# Fitting a nanobody to the strands of cyclic pyranopterin monophosphate synthase

An exposed β-sheet poses an awkward chemical problem: greasy and charged side chains lie side by side, and a binder must cover the former without stripping the latter of water and leaving them unpaired. The site here, on bacterial cyclic pyranopterin monophosphate synthase, consisted of such strands and their neighbouring loops, and the binder was a 121-residue nanobody. All structures and binding effects described here were computed, not measured.

Target sequence: MSRIKLSHFNKQGQARMVDISQKLRTRRIAIAVGTVFMSQSTLRLIEGNQLEKGNLWEVARLAGIMAAKKTPELIPMCHPILLGNIDVDFSVLTPANKERAEVQIKASVTAAGQTGVEMEAMTAVSIAALTLYDMCKAVDKGISVGEISLTFKSGGKSGTYKRGVLP

Starting nanobody: QVQLVESGGGLVQAGGSLRLSCAASGFIFNVSYRRWYRQAPGKEREWVAAISSSGGRTYYADSVKGRFTISRDNAKNTVYLQMNSLKPEDTAVYYCNVIDPSSPSGFPQYWGQGTQVTVSA

Co-folded model of the target and the binder:
Amino acid sequence: MSRIKLSHFNKQGQARMVDISQKLRTRRIAIAVGTVFMSQSTLRLIEGNQLEKGNLWEVARLAGIMAAKKTPELIPMCHPILLGNIDVDFSVLTPANKERAEVQIKASVTAAGQTGVEMEAMTAVSIAALTLYDMCKAVDKGISVGEISLTFKSGGKSGTYKRGVLP
Amino acid sequence: QVQLVESGGGLVQAGGSLRLSCAASGFIFNVSYRRWYRQAPGKEREWVAAISSSGGRTYYADSVKGRFTISRDNAKNTVYLQMNSLKPEDTAVYYCNVIDPSSPSGFPQYWGQGTQVTVSA
């Protein structure tokens, strides 16, 4: 009886990186999203640039960009890859509600490489979210980070993935 | 191409109810954030309600909270707005909106053509 094997383990159950040395370089893209919840008053302070730390959207954007670049240092089995483009964007989903604001963070990462960049996109979103928390925690310790997920991936032999679309 | 089509508008007396529908196509449905807006004559378009991709989180403007309910049916890619206890100030064109997070850049938004709701005194 055969078992499904995880790619980062050999037949002896030992951790191993996937060998990509023979893979062709192809154009890779990955898109991830995450949510951050905060009070409406905190959101207004961020949008009004009234916090002493400057433009907090740009601080979180830069943190996400740097995190994408550092992903193989954080995620043990990820190969280092030269990244082509890293975009981190924000959207306020609930601007007129007194109780809670929901902000969506999106990271889009491209590369020409031998493996995908989904972990770079996911890591960028994660660190951008944590950076928003860190910058605002003095006025809103209730900030929380919600779901972080891959929404789109293309390139490589595994083909295209779109979240919510059955194969 | 993204298409959003609202329906269910009409004329109703104050205190009455209407249910609006917004059918959508052309984007990744289970990851989209869906919203309702409205615009009264001579006024700016205002946000009314929002619903998360799973339907687990719903949000309402203070002016409609307790009277309006947003819901979604992801199998039909349709969003609904149940409007109860309608008031003359709810008179507006109602628009549905989607935020598509699957675009490579930004958070593009798409709008329907709108459906008229008129509440008589």
């Amino acid at each position: 009886m055969s078992r499904i094997k995880l790619s980062h383990f050999n037949k002896q159950g030992q951790a191993r990186m996937v060998d990509i040395s023979q893979k062709l370089r192809t154009r890779r893209i990955a898109i991830a999203v995450g949510t951050v919840f905060m009070s409406q008053s905190t959101l207004r302070l961020i949008e009004g640039n009234q916090l002493e730390k400057g433009n907090l959207w740009e601080v979180a954007r830069l943190a996400g960009i740097m995190a994408a670049k550092k992903t193989p240092e954080l995620i043990p089995m990820c190969h280092p890859i030269l990244l082509g483009n890293i975009d981190v964007d924000f959207s306020v989903l609930t601007p007129a509600n007194k109780e809670r604001a929901e902000v969506q963070i999106k990271a889009s990462v491209t590369a020409a490489g031998q493996t995908g960049v989904e972990m770079e996109a996911m890591t960028a979103v994660s660190i951008a979210a944590l950076t928003l928390y860190d910058m605002c925690k003095a006025v809103d310790k209730g900030i929380s980070v919600g779901e972080i997920s891959l929404t789109f991936k293309s390139g490589g032999k595994s083909g295209t993935y779109k979240r919510g679309v059955l194969p | 191409q993204v298409q959003l089509v609202e329906s269910g508008g009409g004329l109703v007396q104050a205190g009455g109810s209407l249910r609006l529908s917004c059918a959508a196509s052309g984007f990744i449905f289970n990851v989209s954030y869906r919203r309702w807006y409205r615009q009264a004559p001579g006024k700016e378009r205002e946000w009314v309600a929002a619903i998360s991709s799973s339907g687990g989180r719903t949000y309402y403007a203070d002016s409609v909270k307790g009277r309006f309910t947003i819901s979604r049916d992801n199998a039909k890619n349709t969003v609904y707005l149940q409007m109860n206890s309608l008031k003359p100030e709810d008179t507006a064109v109602y628009y549905c909106n989607v935020i598509d997070p699957s675009s490579p850049s930004g958070f593009p938004q798409y709008w329907g053509q709108g459906t008229q709701v008129t509440v008589s005194a």

Residues are numbered sequentially along each chain, not by an antibody scheme. Every mutation was in the nanobody, and each trial was built on and compared with the working design, the best one up to that point.

## Around the target's E102 and K106

Trial 1 combined Y33L, R57H and S105R, and predicted binding was greatly reduced. In the starting design, Y33 of CDR1 lay against the target's L93 and hydrogen-bonded to its E102, while R57 of CDR2 rested on target F37 and formed a salt bridge with the same glutamate. S105 of CDR3 only grazed the target. The variant could not be placed reliably, so its contacts are unknown. Leucine has no hydroxyl and histidine is short and usually neutral, so loss of the glutamate's partners is a plausible cause.

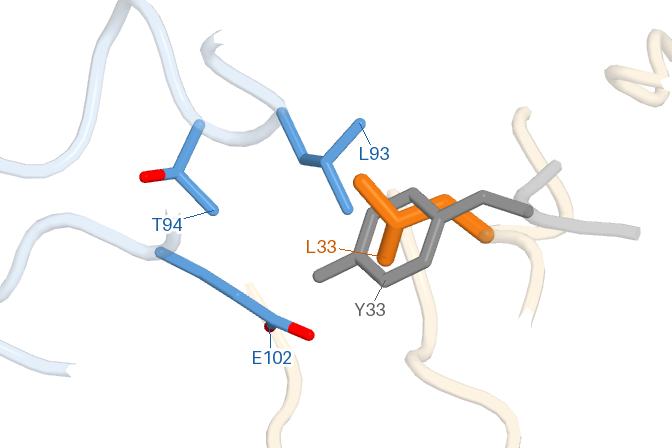
Y33L beside target L93, T94 and E102, with the old side chain gray, the new one orange and the target's residues blue. Dashes in these pictures mark polar contacts in a single prediction; only those that persist from model to model count as bonds in the text.

Trial 2 paired S105R with F107L in CDR3 and left predicted binding essentially unchanged. F107 had spread across the target's D89, F90, S91, Q104 and K106, and leucine kept all of these except Q104. The new arginine merely brushed target K106. Elsewhere, binder P101 settled against target V33, while hydrogen bonds were lost from binder Y33 to target E102 and from the binder's G106 backbone to target D89. A smaller hydrophobic side chain could apparently cover most of this patch, but the starting design was retained.

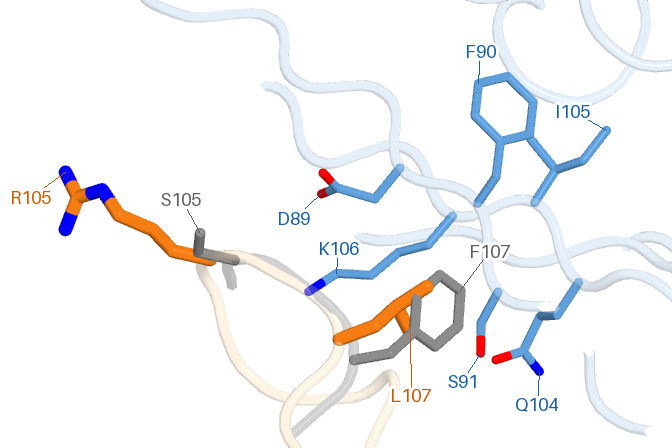
F107L and S105R with target D89, F90, S91, Q104, I105 and K106.

With Y59P, G106D and F107Y in trial 3, predicted binding fell sharply. Y59 of CDR2 had touched target T94 and hydrogen-bonded to E102, and the backbone of binder G106 had bonded to the target's D89 and K106. No dependable arrangement emerged for the variant. Proline would remove the tyrosine's bond and could distort its strand, aspartate would bring negative charge close to target D89, and the added hydroxyl at 107 would need room. Any of these could have contributed.

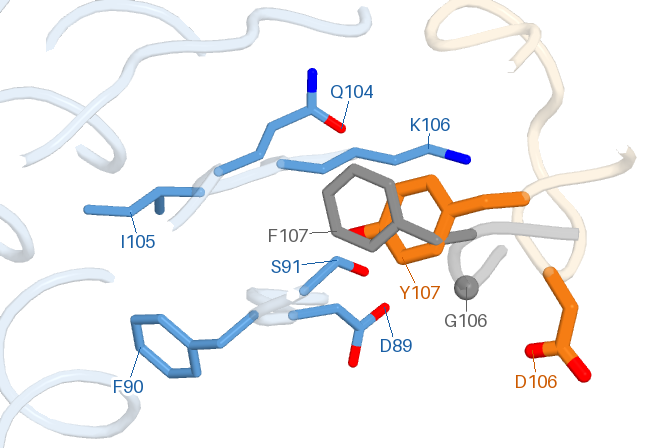
F107Y and G106D against the target's D89 to S91 and Q104 to K106.

Trial 4, carrying R57L, S103Q and S105W, also reduced predicted binding severely. Leucine could not preserve the salt bridge from binder R57 to target E102. In CDR3, S103 had bonded to target K106 through its backbone, which glutamine could do in principle, though bulkier residues at 103 and 105 might reshape the loop. Without a credible model of the bound variant, these explanations could not be separated.

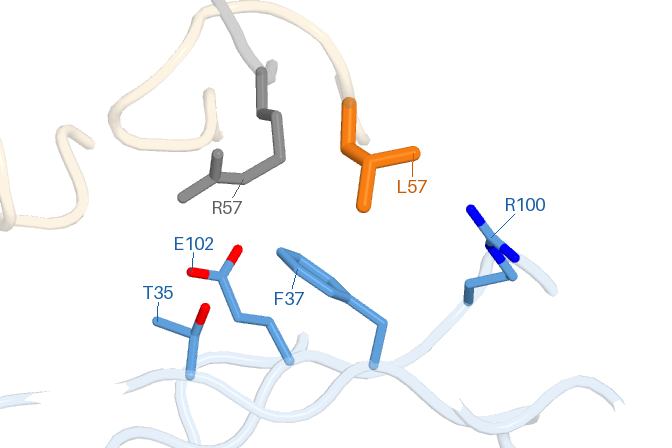
R57L among target T35, F37, R100 and E102.

In trial 5, G106I and F107V produced another large reduction in predicted binding. The original pair had joined backbone hydrogen bonding to broad aromatic packing over the target's D89 and K106, whereas the variant's position was uncertain. Both replacements are β-branched and restrict the backbone. The turn may need glycine's freedom, and valine may be too short to cover the surface that phenylalanine or leucine reached.

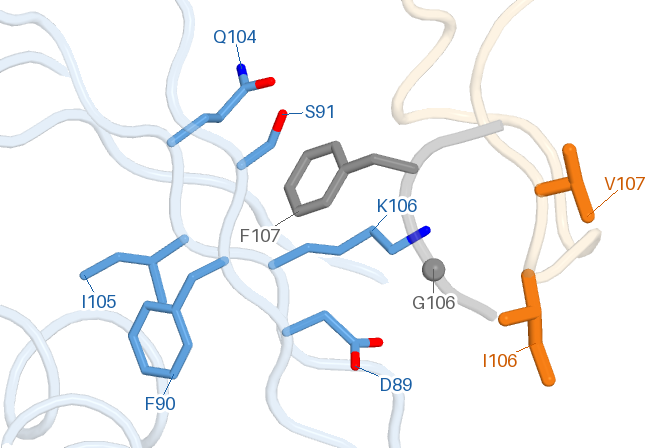
F107V and G106I, laid onto the earlier design's pose, with target D89, F90, S91, Q104, I105 and K106.

## CDR1 and CDR3 across the sheet and the target's tail

Trial 6 introduced N30S, P101R and S102A, and predicted binding improved. In CDR1, N30 had rested against G164 in the target's C-terminal tail; serine kept that contact and added a hydrogen bond to the backbone of target R163. In CDR3, P101 had only skimmed the sheet, whereas arginine lay on target V33, hydrogen-bonded to Q104 and made a backbone hydrogen bond to T151. Binder position 102 stayed marginal, near target I31 and T151 and now F152. The new bonds offer a reasonable explanation, although no single mutation was isolated. All three entered the working design.

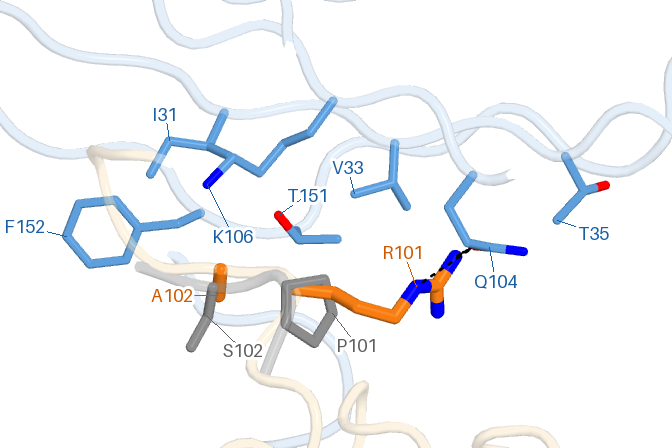
P101R and S102A with target I31, V33, T35, Q104, K106, T151 and F152.

Y33I, P104N and G106Q followed in trial 7, greatly reducing predicted binding. Binder Y33 had been contacting the target's L93, E102 and Q104, and binder P104 had sat on target I31 with a backbone hydrogen bond to S108. The variant found no convincing placement. Besides losing an aromatic ring, it lost a proline and a glycine, the residues with the most distinctive backbone preferences, so the turn that bonded to target D89 and K106 may have changed shape.

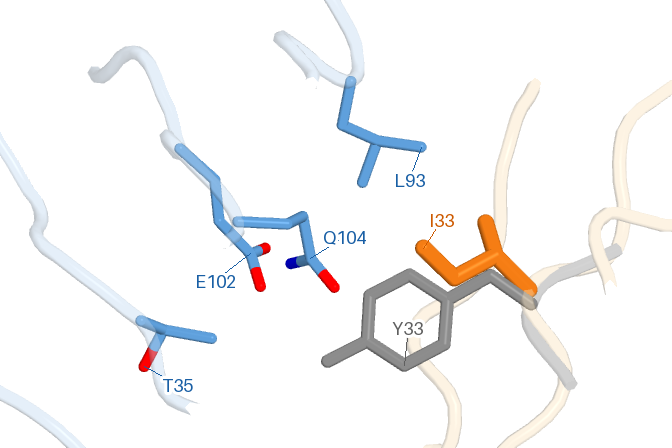
Y33I near target T35, L93, E102 and Q104.

Trial 8 tested F27P, R101K and F107L, and predicted binding dropped steeply. F27 of CDR1 had made only glancing contact with target K162, but proline there could alter the loop. Lysine might not reproduce the bond from binder R101 to target Q104, and leucine would offer less surface than F107, which now also reached target I105. The variant's contacts could not be established. Since F107L had been tolerated in trial 2, suspicion falls more on the other mutations or on the combination.

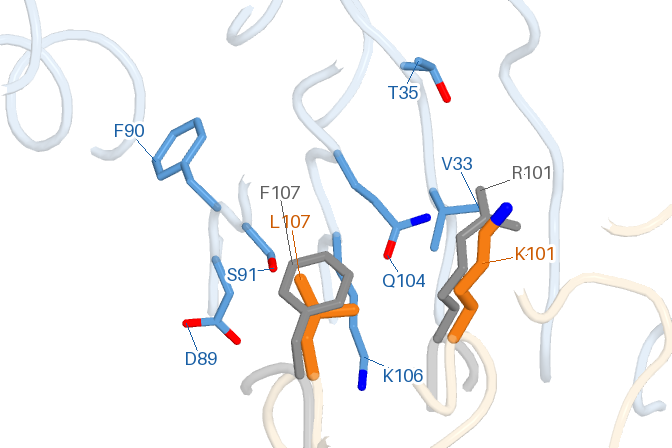
F107L and R101K with target V33, T35, D89, F90, S91, Q104 and K106.

After R35P, R101W and S105T in trial 9, predicted binding was again much reduced. Binder R35, at the end of CDR1, had leaned on target L93 and hydrogen-bonded to its backbone. Proline cannot donate that bond and might disturb the nanobody's own strand. Tryptophan at 101 could also crowd target V33 and Q104, while the change at the lightly engaged 105 looked milder. No reliable complex was available to check these ideas.

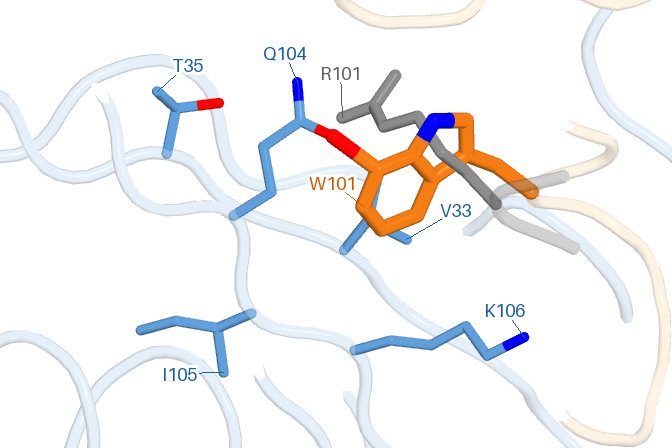
R101W over target V33, T35, Q104, I105 and K106.

## The margins of the binding loops

Trial 10 made the mutations S32G in CDR1 and S54N in CDR2, and strongly reduced predicted binding. Neither position held a persistent contact with the target before or after. The hydrogen bond from binder S30 to the backbone of target R163 disappeared, perhaps because glycine loosened CDR1, but the contacts hardly explain so large a loss.

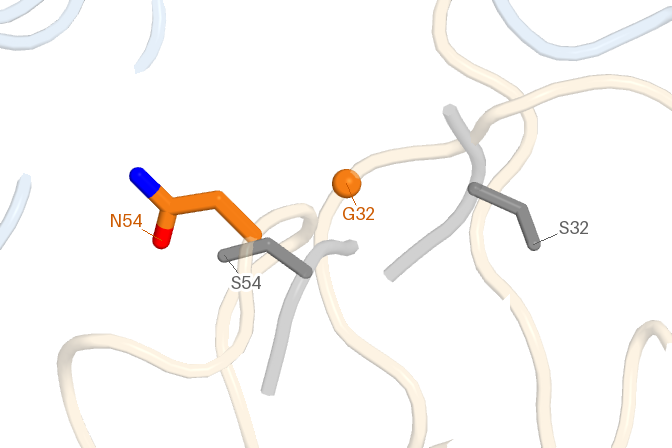
S32G and S54N, with no target residue near enough to be drawn.

Trial 11 repeated S32G and S54N with R34A added, and predicted binding improved over the working design. Binder position 34, in CDR1, had no lasting target contact as arginine or alanine, nor did G32. Binder N54 now grazed target E147, and the framework's D62 gained a salt bridge with target K98. Comparison with trial 10 assigns the turnaround to R34A, at least alongside the other two mutations. Its effect was presumably indirect, with removal of a long, charged side chain letting the loops settle differently. All three were carried forward.

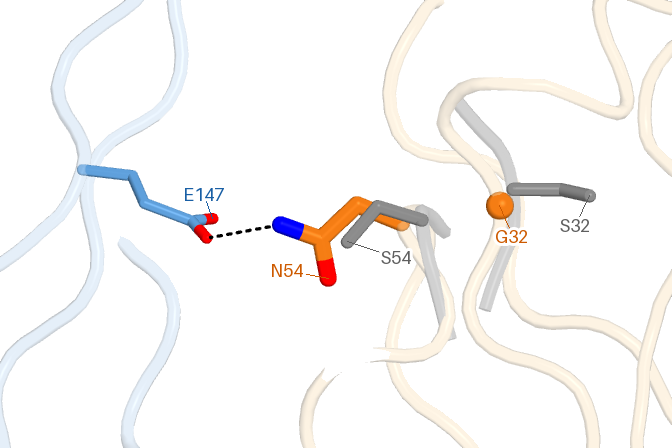
S54N and S32G, with target E147.

In trial 12, R101P and A102S restored the original CDR3 and left predicted binding about the same. Proline lay against target V33 and Q104 without arginine's hydrogen bonds, and position 102 remained peripheral. Binder Y33 gained packing with target E102, and binder W47 with target N97, while binder S30 lost its packing on target G164. The bonds made by R101 were therefore dispensable in this setting. That hints that N30S mattered in trial 6, although the background had since changed. The working design kept R101 and A102.

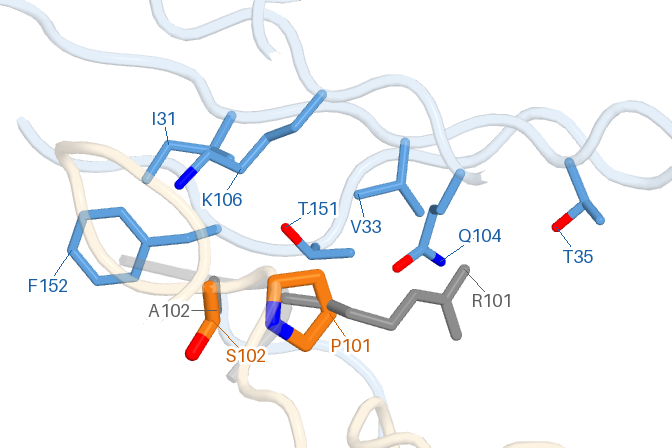
R101P and A102S with target I31, V33, T35, Q104, K106, T151 and F152.

## CDR2 and its neighbouring loops on the sheet

Trial 13 brought together S30D and R57K, with a large reduction in predicted binding. Binder S30 had bonded to the backbone of target R163, while binder R57 lay on target F37 and by now formed salt bridges with E102 and E147. The variant gave no trustworthy bound structure. Lysine keeps the charge but lacks the flat guanidinium group suited to lying on a ring while reaching between carboxylates. Aspartate, for its part, cannot donate a hydrogen bond as serine does. Either change could account for the loss.

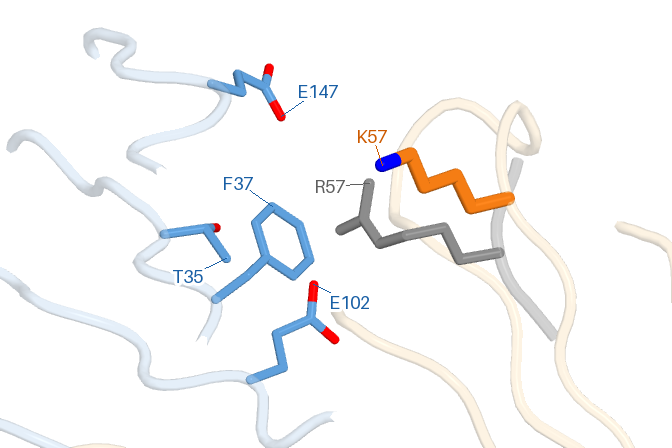
R57K among target T35, F37, E102 and E147.

When trial 14 introduced Y33A and Y59S, predicted binding was heavily reduced. Alanine at binder position 33 still touched target L93, as the tyrosine had. Serine at 59 gave up the packing on target T94 and E102 and the hydrogen bond to that glutamate, touching target K98 instead, and the salt bridge from binder D62 to that lysine was lost. Serine is probably too short to deliver its hydroxyl to the glutamate, though the missing ring at 33 may also have counted.

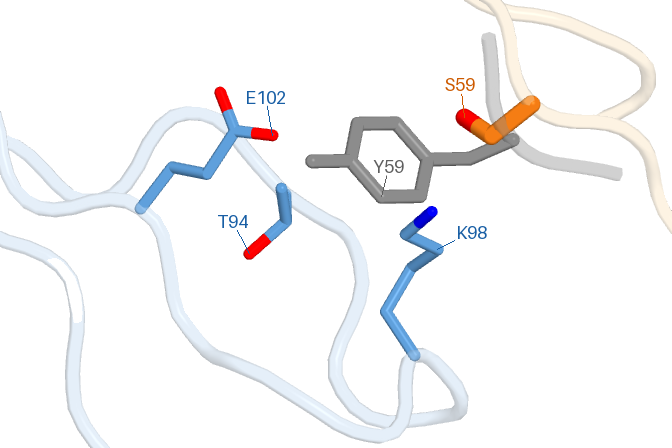
Y59S with target T94, K98 and E102.

Trial 15 combined T58I with P104M and improved predicted binding. At the CDR3 tip, methionine kept the backbone hydrogen bond to target S108 and shifted its packing from target I31 to I29. A long, flexible, nonpolar side chain suits an exposed isoleucine, and proline was evidently not required for the turn. Position 58 of CDR2 had no sustained target contact in either form, but isoleucine might have steadied its strand, so the credit cannot be divided. Both mutations were kept.

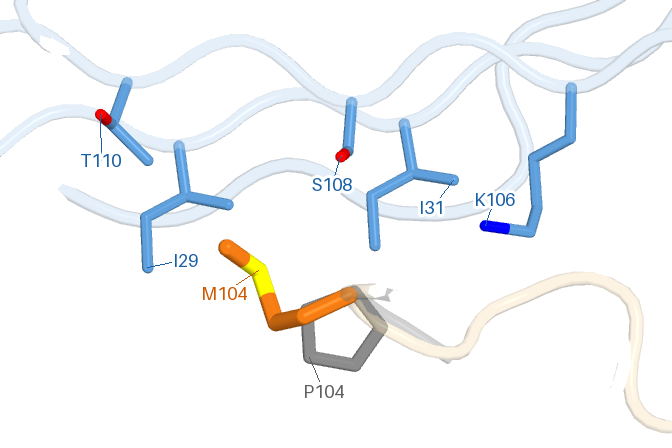
P104M with target I29, I31, K106, S108 and T110.

## The whole interface

The design from trial 15 was the best overall, with predicted binding greatly improved over the start and a confidently modelled interface. It carried N30S, S32G, R34A, S54N, T58I, P101R, S102A and P104M.

Final nanobody: QVQLVESGGGLVQAGGSLRLSCAASGFIFSVGYARWYRQAPGKEREWVAAISSNGGRIYYADSVKGRFTISRDNAKNTVYLQMNSLKPEDTAVYYCNVIDRASMSGFPQYWGQGTQVTVSA

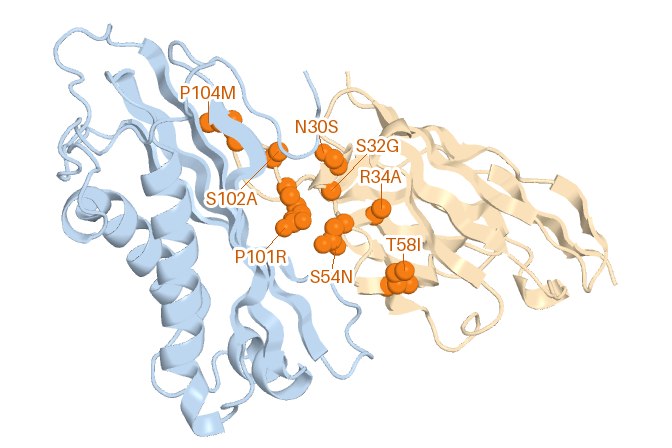
The final complex, with the target pale blue, the nanobody pale orange and the side chains that differ from the start as orange spheres.

The predictions favor a binder that gives target E102 long hydrogen-bonding partners: arginine at 57, which also covers target F37, and tyrosine at 59. Nearby, binder Y33 covers target L93 and the framework's D62 pairs with target K98. In CDR3 they favor glycine at 106 for backbone bonding to target D89 and K106, a broad hydrophobic residue such as phenylalanine at 107, and methionine at 104, tested only alongside isoleucine at 58. Position 101 accepts arginine or proline. In CDR1, serine at 30 appears to suit the target's tail, and alanine is preferred to arginine at 34 when G32 and N54 are present.

The predictions disfavor shortening the binder's side chains at 57 and 59, replacing its G106, and introducing proline at 27, 35 or 59. Each of these warnings comes from combined mutations, so the strongest are those that recurred: every variant that altered the binder's R57, Y59 or G106 had greatly reduced predicted binding.